Client: The target is a carboxypeptidase regulatory-like domain-containing protein from Halomonas elongata, with this sequence: MPRQVDFPEAEYAALEKTGNAALSGRLTLDTASGTVVGGGETISVAPVTTYSAEAAEQALAGRAVERADPRARAYTHTTRTDGNGYFMLRGLPSGNFYVSGSLVDPTSGQRRVIIHEVGLRDGQHREIQLNR

The starting design is a 92-residue minibinder: MTAEELLEEFKRSLNYRFWRRSVEEKRAEGGIDERIVEKELRQARGLAILLRMRARREGYDPEEIRRMRAELERQMRQYLRDLLEESRRRRQ

This is the structural model for those sequences.
């Protein structure tokens, strides 16, 4: 899907790219047959903006999302889950973030996107359950 | 919190205020024309999405969300239209 929102320079200029906060967690999916662990999956942490909100909405609707402007990608932090679905990211600034991952639901064979909005204070180490 | 209260709180958010500030800077620099209105309406879609996602997350009823979003969009469009008319009058 093409993006309707242009890159918002002022919103991003007010943000830091890095900082001293950290985020850890586990990627899982609740299904009728039990909880599925998202091992070896990509975790993305991007600041909440008018630009990233459109992408988050499209991804939650199951639609392919147009690649972000390079300037927005400069504010996105990524990592991968280990075999047990655990992930860790350090060097995050304070702010509000979309934390996203995906994994395959074995009951339908479809890839499910999981996005949580997470706030971080400066220096905070936060642990979450990235689950749906 | 009521839907009306959430909308008013959203309009105090940094995301909304940055949008308003951007429009005001363009107004001050040379006034508002149709090209600027079109561009700023594109940006306003992002604000509407942010409001909808917050309202959905906080458990508001779908009809309340539709009304909230429609009202925000109406207010943003009216604001830009008013500035456009102001700029046209100043050029006369």
């Amino acid at each position: 899907m093409p993006r309707q929102v242009d890159f918002p320079e002022a919103e991003y200029a007010a943000l830091e790219k890095t900082g001293n906060a950290a985020l850890s967690g586990r990627l899982t999916l609740d299904t009728a047959s039990g909880t599925v662990v998202g091992g070896g999956e990509t975790i993305s942490v991007a600041p909440v903006t008018t630009y990233s909100a459109e992408a988050a909405e499209q991804a939650l609707a199951g639609r392919a999302v147009e690649r972000a402007d390079p300037r927005a990608r400069a504010y996105t932090h990524t990592t991968r889950t280990d075999g047990n679905g655990y992930f860790m990211l350090r060097g995050l600034p304070s702010g509000n973030f979309y934390v996203s991952g995906s994994l395959v639901d074995p009951t339908s064979g479809q890839r499910r996107v999981i996005i949580h909005e997470v706030g971080l204070r400066d220096g905070q180490h936060r642990e979450i359950q990235l689950n749906r | 919190m009521t839907a009306e209260e959430l909308l008013e709180e959203f309009k105090r958010s940094l995301n909304y205020r940055f949008w308003r500030r951007s429009v005001e800077e363009k107004r001050a620099e040379g006034g508002i024309d149709e090209r600027i209105v079109e561009k700023e309406l594109r940006q306003a879609r992002g604000l509407a999405i942010l409001l909808r996602m917050r309202a959905r997350r906080e458990g508001y009823d779908p009809e309340e969300i539709r009304r909230m979003r429609a009202e925000l969009e109406r207010q943003m469009r009216q604001y830009l239209r008013d500035l456009l008319e102001e700029s046209r009058r100043r050029r006369q």

How does it sit?

Consultant: The binder's third helix runs across the target: R42 and Q43 engage target D6, L47, I49, L50 and M53 cover the helical stretch from target T50 to E57, and R52 and R57 pair with target E57 and E117. From the second helix, N15 and F18 meet target E11. All structures and outcomes here are computed predictions, with no binding measurements behind them.

Client: What about G46→Y? That third-helix glycine only grazes target V5 and T50.

Consultant: It is predicted to impair binding severely, and the variant cannot be placed reliably. Glycine probably lets the helix approach closely, leaving no room for a ring.

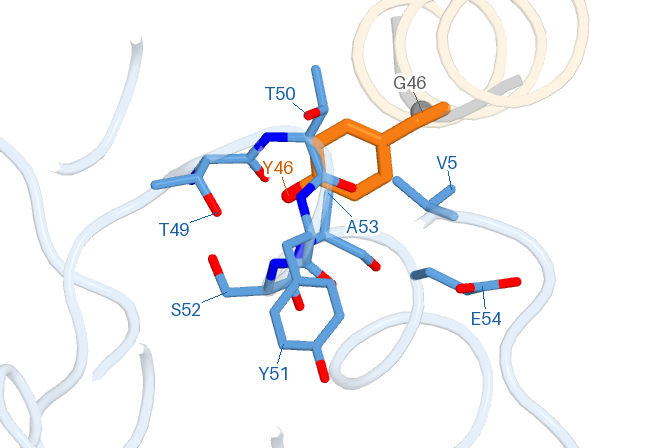
G46→Y overlaid on the parent's pose near target V5 and T50, with the old side chain gray, the new one orange and target residues blue. Only one of the repeated predictions is pictured each time, with dashes for its possible hydrogen bonds; the text counts only contacts that most of the models share.

Client: And S22→T + R35→E, on the second and third helices? Neither original residue keeps a target contact.

Consultant: Predicted affinity increases, making this the new parent. T22 brushes target A10, while E35 stays out of contact. Such a light touch explains little, and neither substitution can be credited separately.

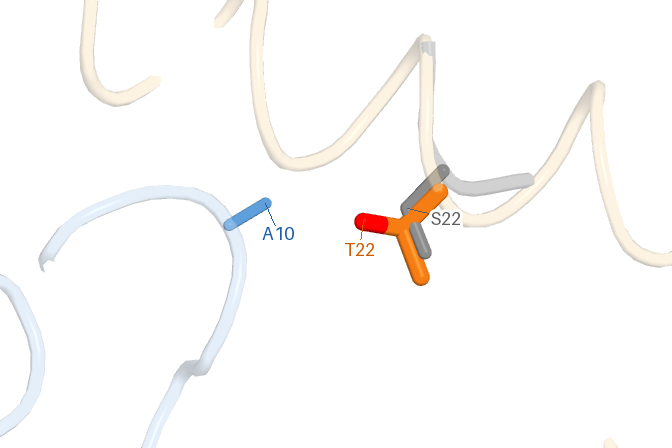
S22→T beside target A10.

Client: What does T22→F do to that light touch on target A10?

Consultant: The variant is predicted to bind far worse. No convincing complex emerges, perhaps because the ring is too bulky there.

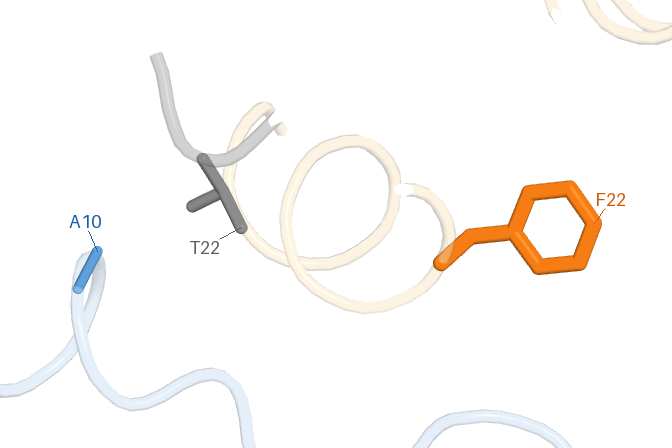
T22→F overlaid on the parent's pose by target A10.

Client: R56→L removes a third-helix salt bridge to target E57. What follows?

Consultant: Predicted affinity is essentially unchanged, so the parent stays. Leucine makes no lasting contact, but binder R69 picks up a bridge to target E57, which may compensate.

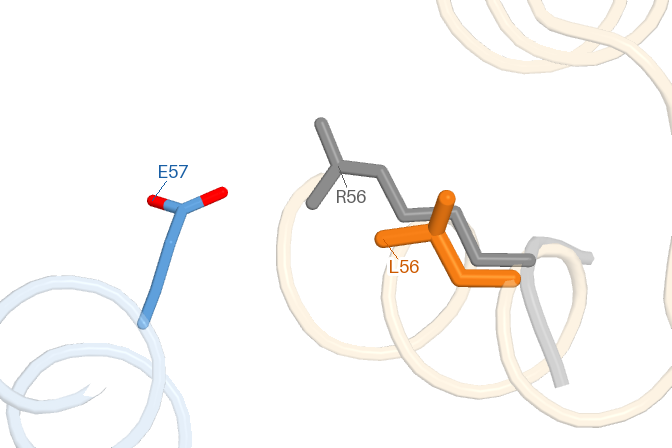
R56→L near target E57.

Client: How about E4→R + I49→V? Binder E4, in the first helix, has no stable contact; I49 rests against target A53, E54 and E57.

Consultant: This is a poorer predicted binder. R4 makes no contact either, and the shorter valine keeps target A53 and E57 but loses E54. That loss is a plausible cause, though the pairing leaves it unproven.

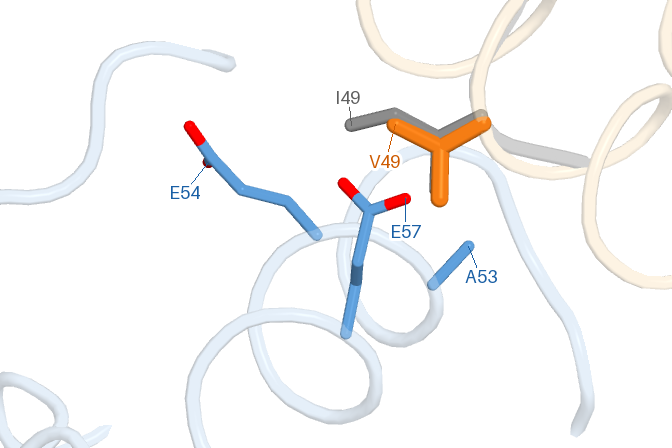
I49→V with target A53, E54 and E57.

Client: And I49→L, against those same target residues?

Consultant: Predicted affinity decreases sharply, and the binding mode becomes uncertain. Leucine matches isoleucine in size but branches farther from the backbone, so shape appears to matter beyond hydrophobicity.

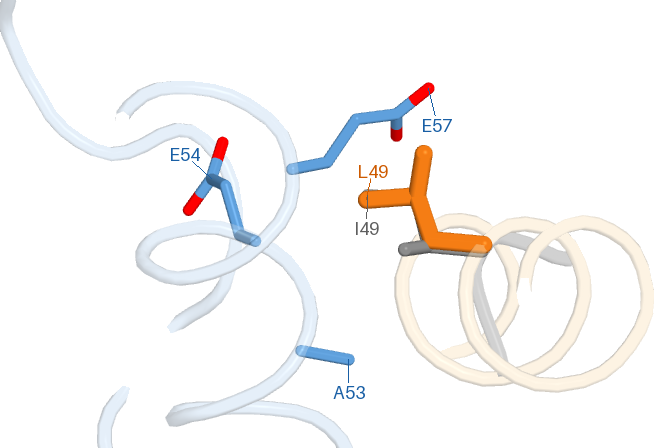
I49→L with target A53, E54 and E57.

Client: Binder R45, on the third helix, leans on target Q4. What about R45→Y?

Consultant: It is predicted to bind about as well as the parent, and is not kept. Tyrosine lies against target Q4 and E54, suggesting that positive charge is optional here.

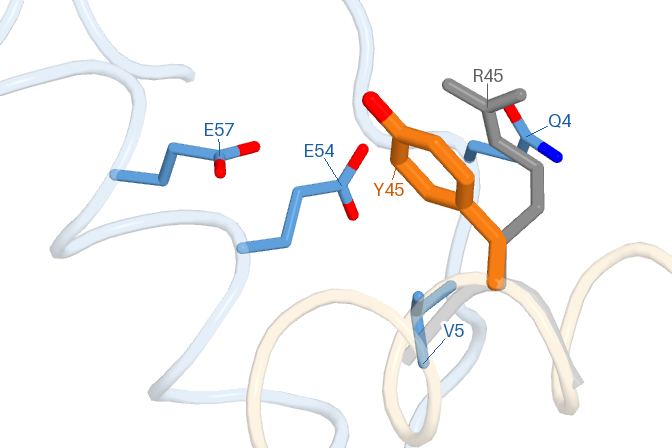
R45→Y near target Q4 and E54.

Client: What of G46→K + R56→N? In the parent, G46 skims target V5, T50 and A53, and R56 pairs with target E57.

Consultant: The pair is predicted to impair binding greatly, leaving no dependable pose. Since position 56 tolerates leucine while 46 rejects tyrosine, crowding by lysine is the likelier cause.

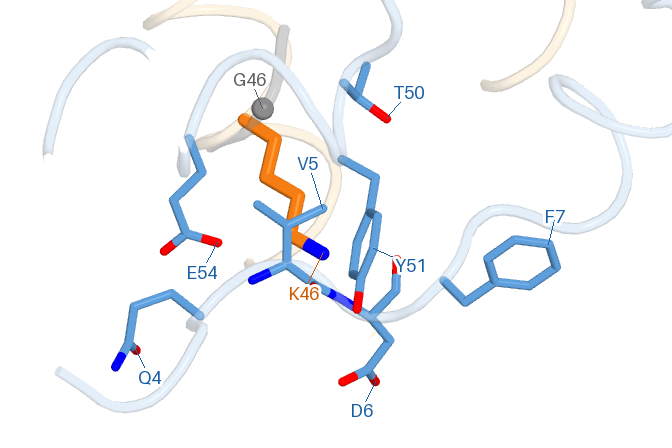
G46→K overlaid on the parent's pose among target V5, T50 and E54.

Client: I49→R puts a positive charge where isoleucine meets target A53, E54 and E57. How does it fare?

Consultant: It is a much poorer predicted binder, with no settled position on the target. Despite the nearby glutamates, this spot seems to need a compact nonpolar group.

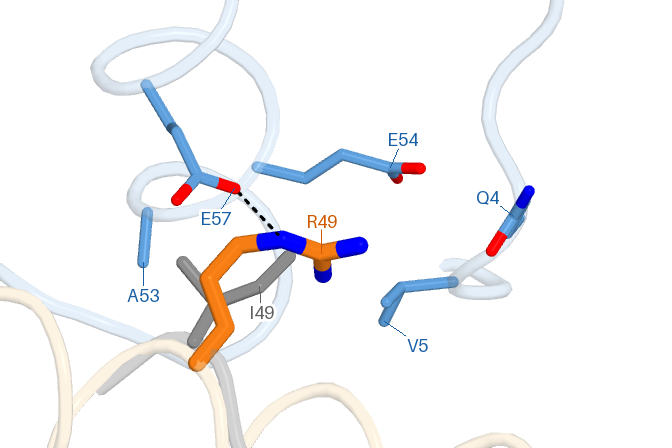
I49→R near target A53, E54 and E57.

Client: What about T22→K, replacing the threonine that brushes target A10?

Consultant: Predicted affinity decreases steeply. Lysine finds no lasting partner. Binder M53 gains target L60, but K39 loses a salt bridge to target D6 and Q43 no longer rests against it. Long or bulky side chains at 22 may disturb the seating, though the contacts don't show how.

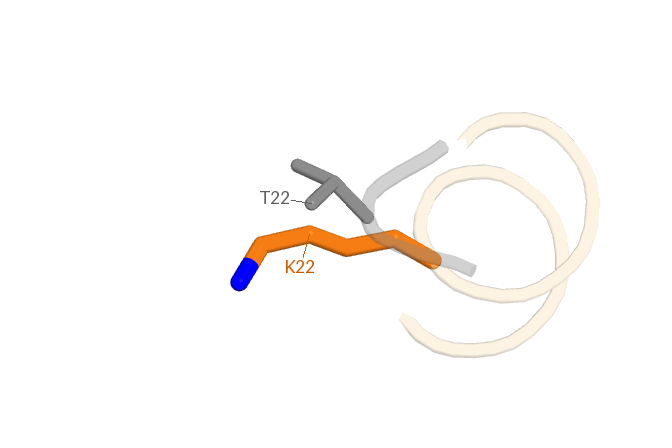
T22→K with the parent overlaid on the new pose and no target residue close enough to draw.

Client: And K39→N + I49→V? On the third helix, K39 lies against target D6 and pairs with its charge; I49 covers target A53, E54 and E57.

Consultant: This variant is predicted to bind worse. N39 lets go of the target and valine again misses target E54, although binder Q43 gains target V5. Both valine variants decline, which implicates it without isolating it.

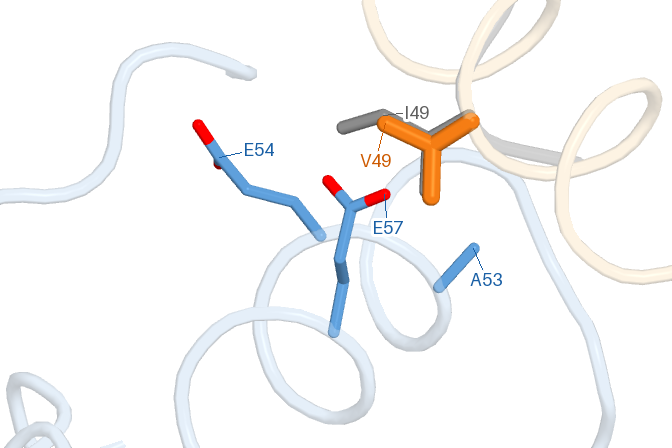
I49→V beside target A53, E54 and E57.

Client: What does K39→Y do, given lysine's salt bridge to target D6?

Consultant: Predicted affinity holds level, and the parent remains. Tyrosine rests against target D6 without the charge pairing, so that bridge looks dispensable.

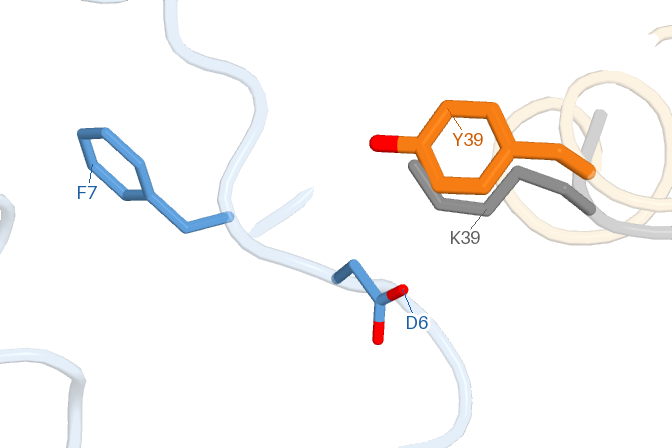
K39→Y by target D6 and F7.

Client: How about F18→W + I49→E? F18 touches target A10, E11 and A14, and I49 target A53, E54 and E57.

Consultant: Together they are predicted to impair binding heavily, and no reliable arrangement is found. Glutamate would face the target's own glutamates and probably be repelled; tryptophan might also crowd its site.

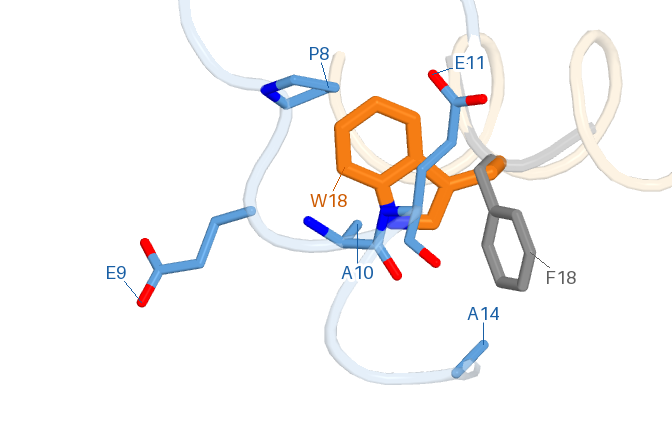
F18→W overlaid on the parent's pose near target A10, E11 and A14.

Client: And K39→Y + L50→F? Binder K39 pairs with target D6, while L50 nestles against target T49, T50 and A53.

Consultant: The result is a far poorer predicted binder whose placement is unresolved. K39→Y alone is neutral, which points to phenylalanine, probably too large for leucine's space.

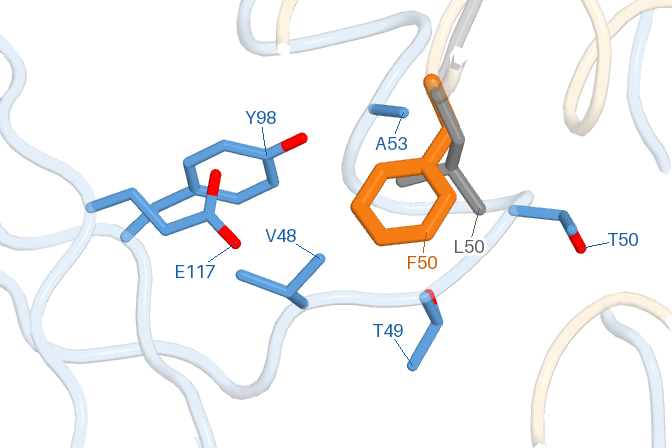
L50→F among target T49, T50 and A53.

Client: What about Q43→R + R45→Q? Q43 lies against target D6 and hydrogen-bonds to its backbone; R45 touches target Q4.

Consultant: Predicted affinity hardly moves, so neither is kept. R43 pairs with target E9, and Q45 grazes target Q4 and V5. Binder K39 loses its bridge to target D6, binder L50 trades target T49 and T50 for V48, and binder R54 pairs with target E117. Gains and losses seem to cancel.

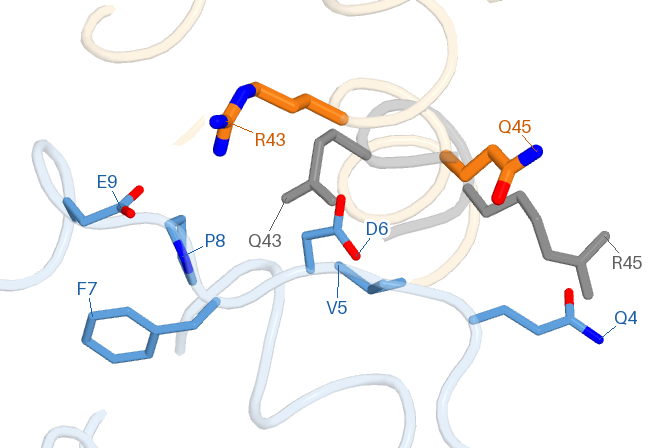
Q43→R + R45→Q near target Q4, D6 and E9.

Client: And Q43→F, at that hydrogen bond to target D6?

Consultant: It is predicted to bind much worse, without a trustworthy pose. Glutamine and arginine each find a polar partner on this loop, which phenylalanine presumably cannot.

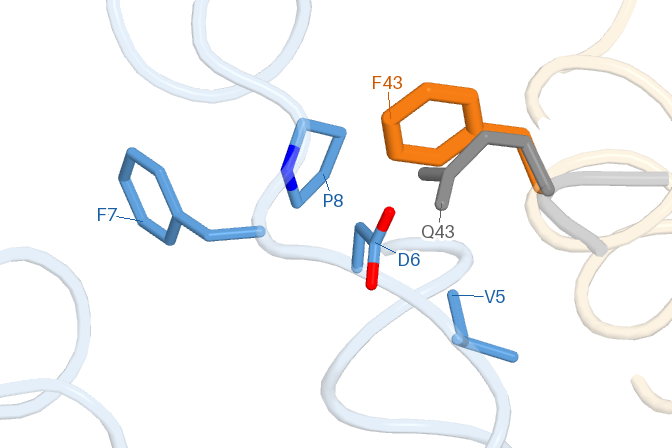
Q43→F by target V5, D6 and P8.

Client: What happens with G46→N, where glycine skims target V5, T50 and A53?

Consultant: Predicted affinity decreases drastically, and the binder has no clear seat. Even a modest side chain seems too much, consistent with the tyrosine and lysine variants.

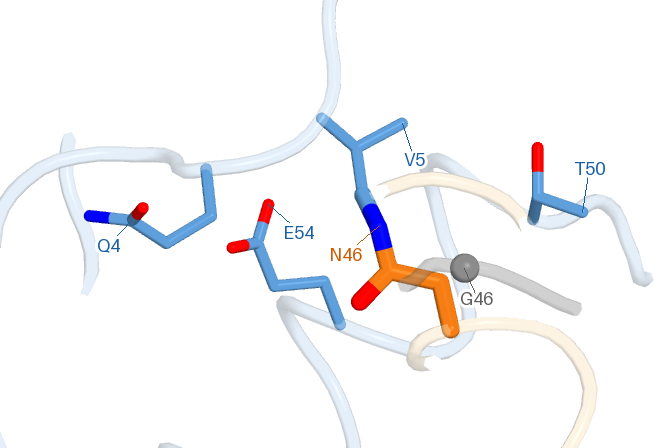
G46→N near target V5, T50 and E54.

Client: How does F18→T fare? The ring covers target A10, E11 and A14.

Consultant: It is predicted to improve binding and becomes the parent. Threonine keeps target A10 and E11 while giving up A14. The contacts alone don't explain the gain; a smaller residue may let the second helix settle more comfortably.

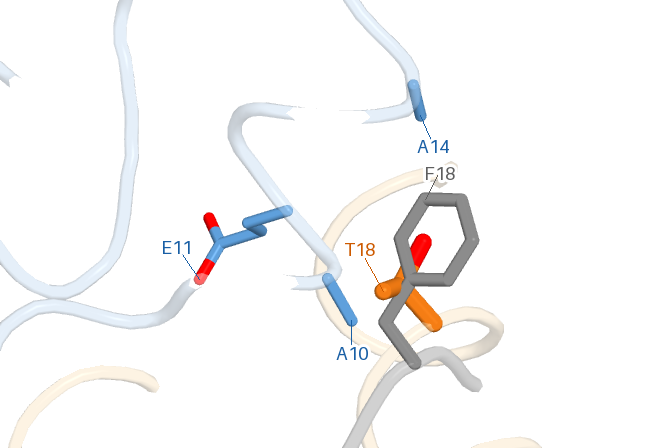
F18→T with target A10, E11 and A14.

Client: And M53→F? That third-helix methionine touches target A53, A56, E57 and Y98.

Consultant: This is a better predicted binder, and it is carried forward. Phenylalanine keeps those neighbours and adds target L60, probably filling a largely hydrophobic patch more fully. Binder R45 also swaps a hydrogen bond to target Q4 for a salt bridge to target E54, and binder R69 pairs with target E57.

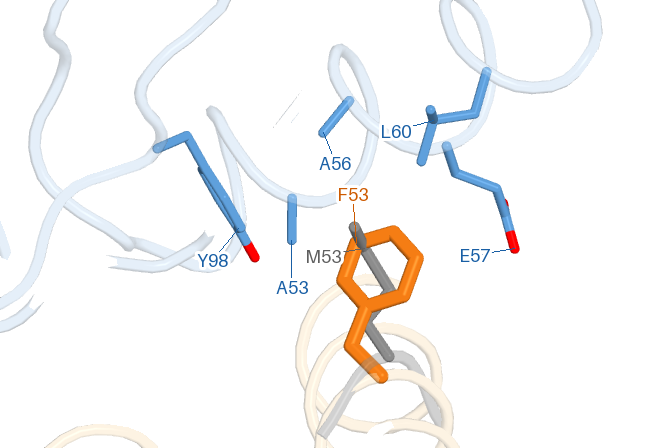
M53→F among target A53, A56, E57, L60 and Y98.

Client: Which design is best overall?

Consultant: The one carrying S22→T + R35→E + F18→T + M53→F. It is predicted to bind far better than the start, with a confidently modelled interface. Its sequence is: MTAEELLEEFKRSLNYRTWRRTVEEKRAEGGIDEEIVEKELRQARGLAILLRFRARREGYDPEEIRRMRAELERQMRQYLRDLLEESRRRRQ

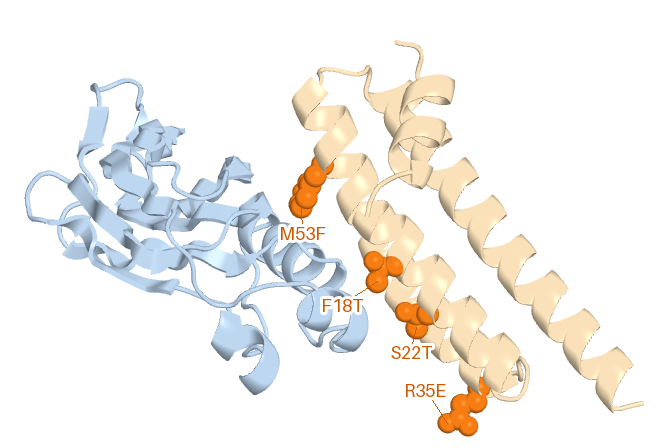
The final complex, with the target pale blue, the binder pale orange and side chains that differ from the start as orange spheres.

Client: So what does this target want from a binder?

Consultant: The predictions favor a closely fitted third helix: glycine at binder position 46, isoleucine at 49, leucine at 50, and phenylalanine at 53 reaching target L60 and Y98. Around that core, they favor a polar residue at 43 for the loop holding target D6, and small threonines at 18 and 22 near target A10. Binder N15 hydrogen-bonds to target E11, and R42, R52 and R57 pair with target D6, E57 and E117, though their importance is untested. Positions 39, 45 and 56 tolerate some change. The predictions argue against enlarging 46, altering shape or adding charge at 49, putting aromatic rings at 43 or 50, and using long or bulky side chains at 22.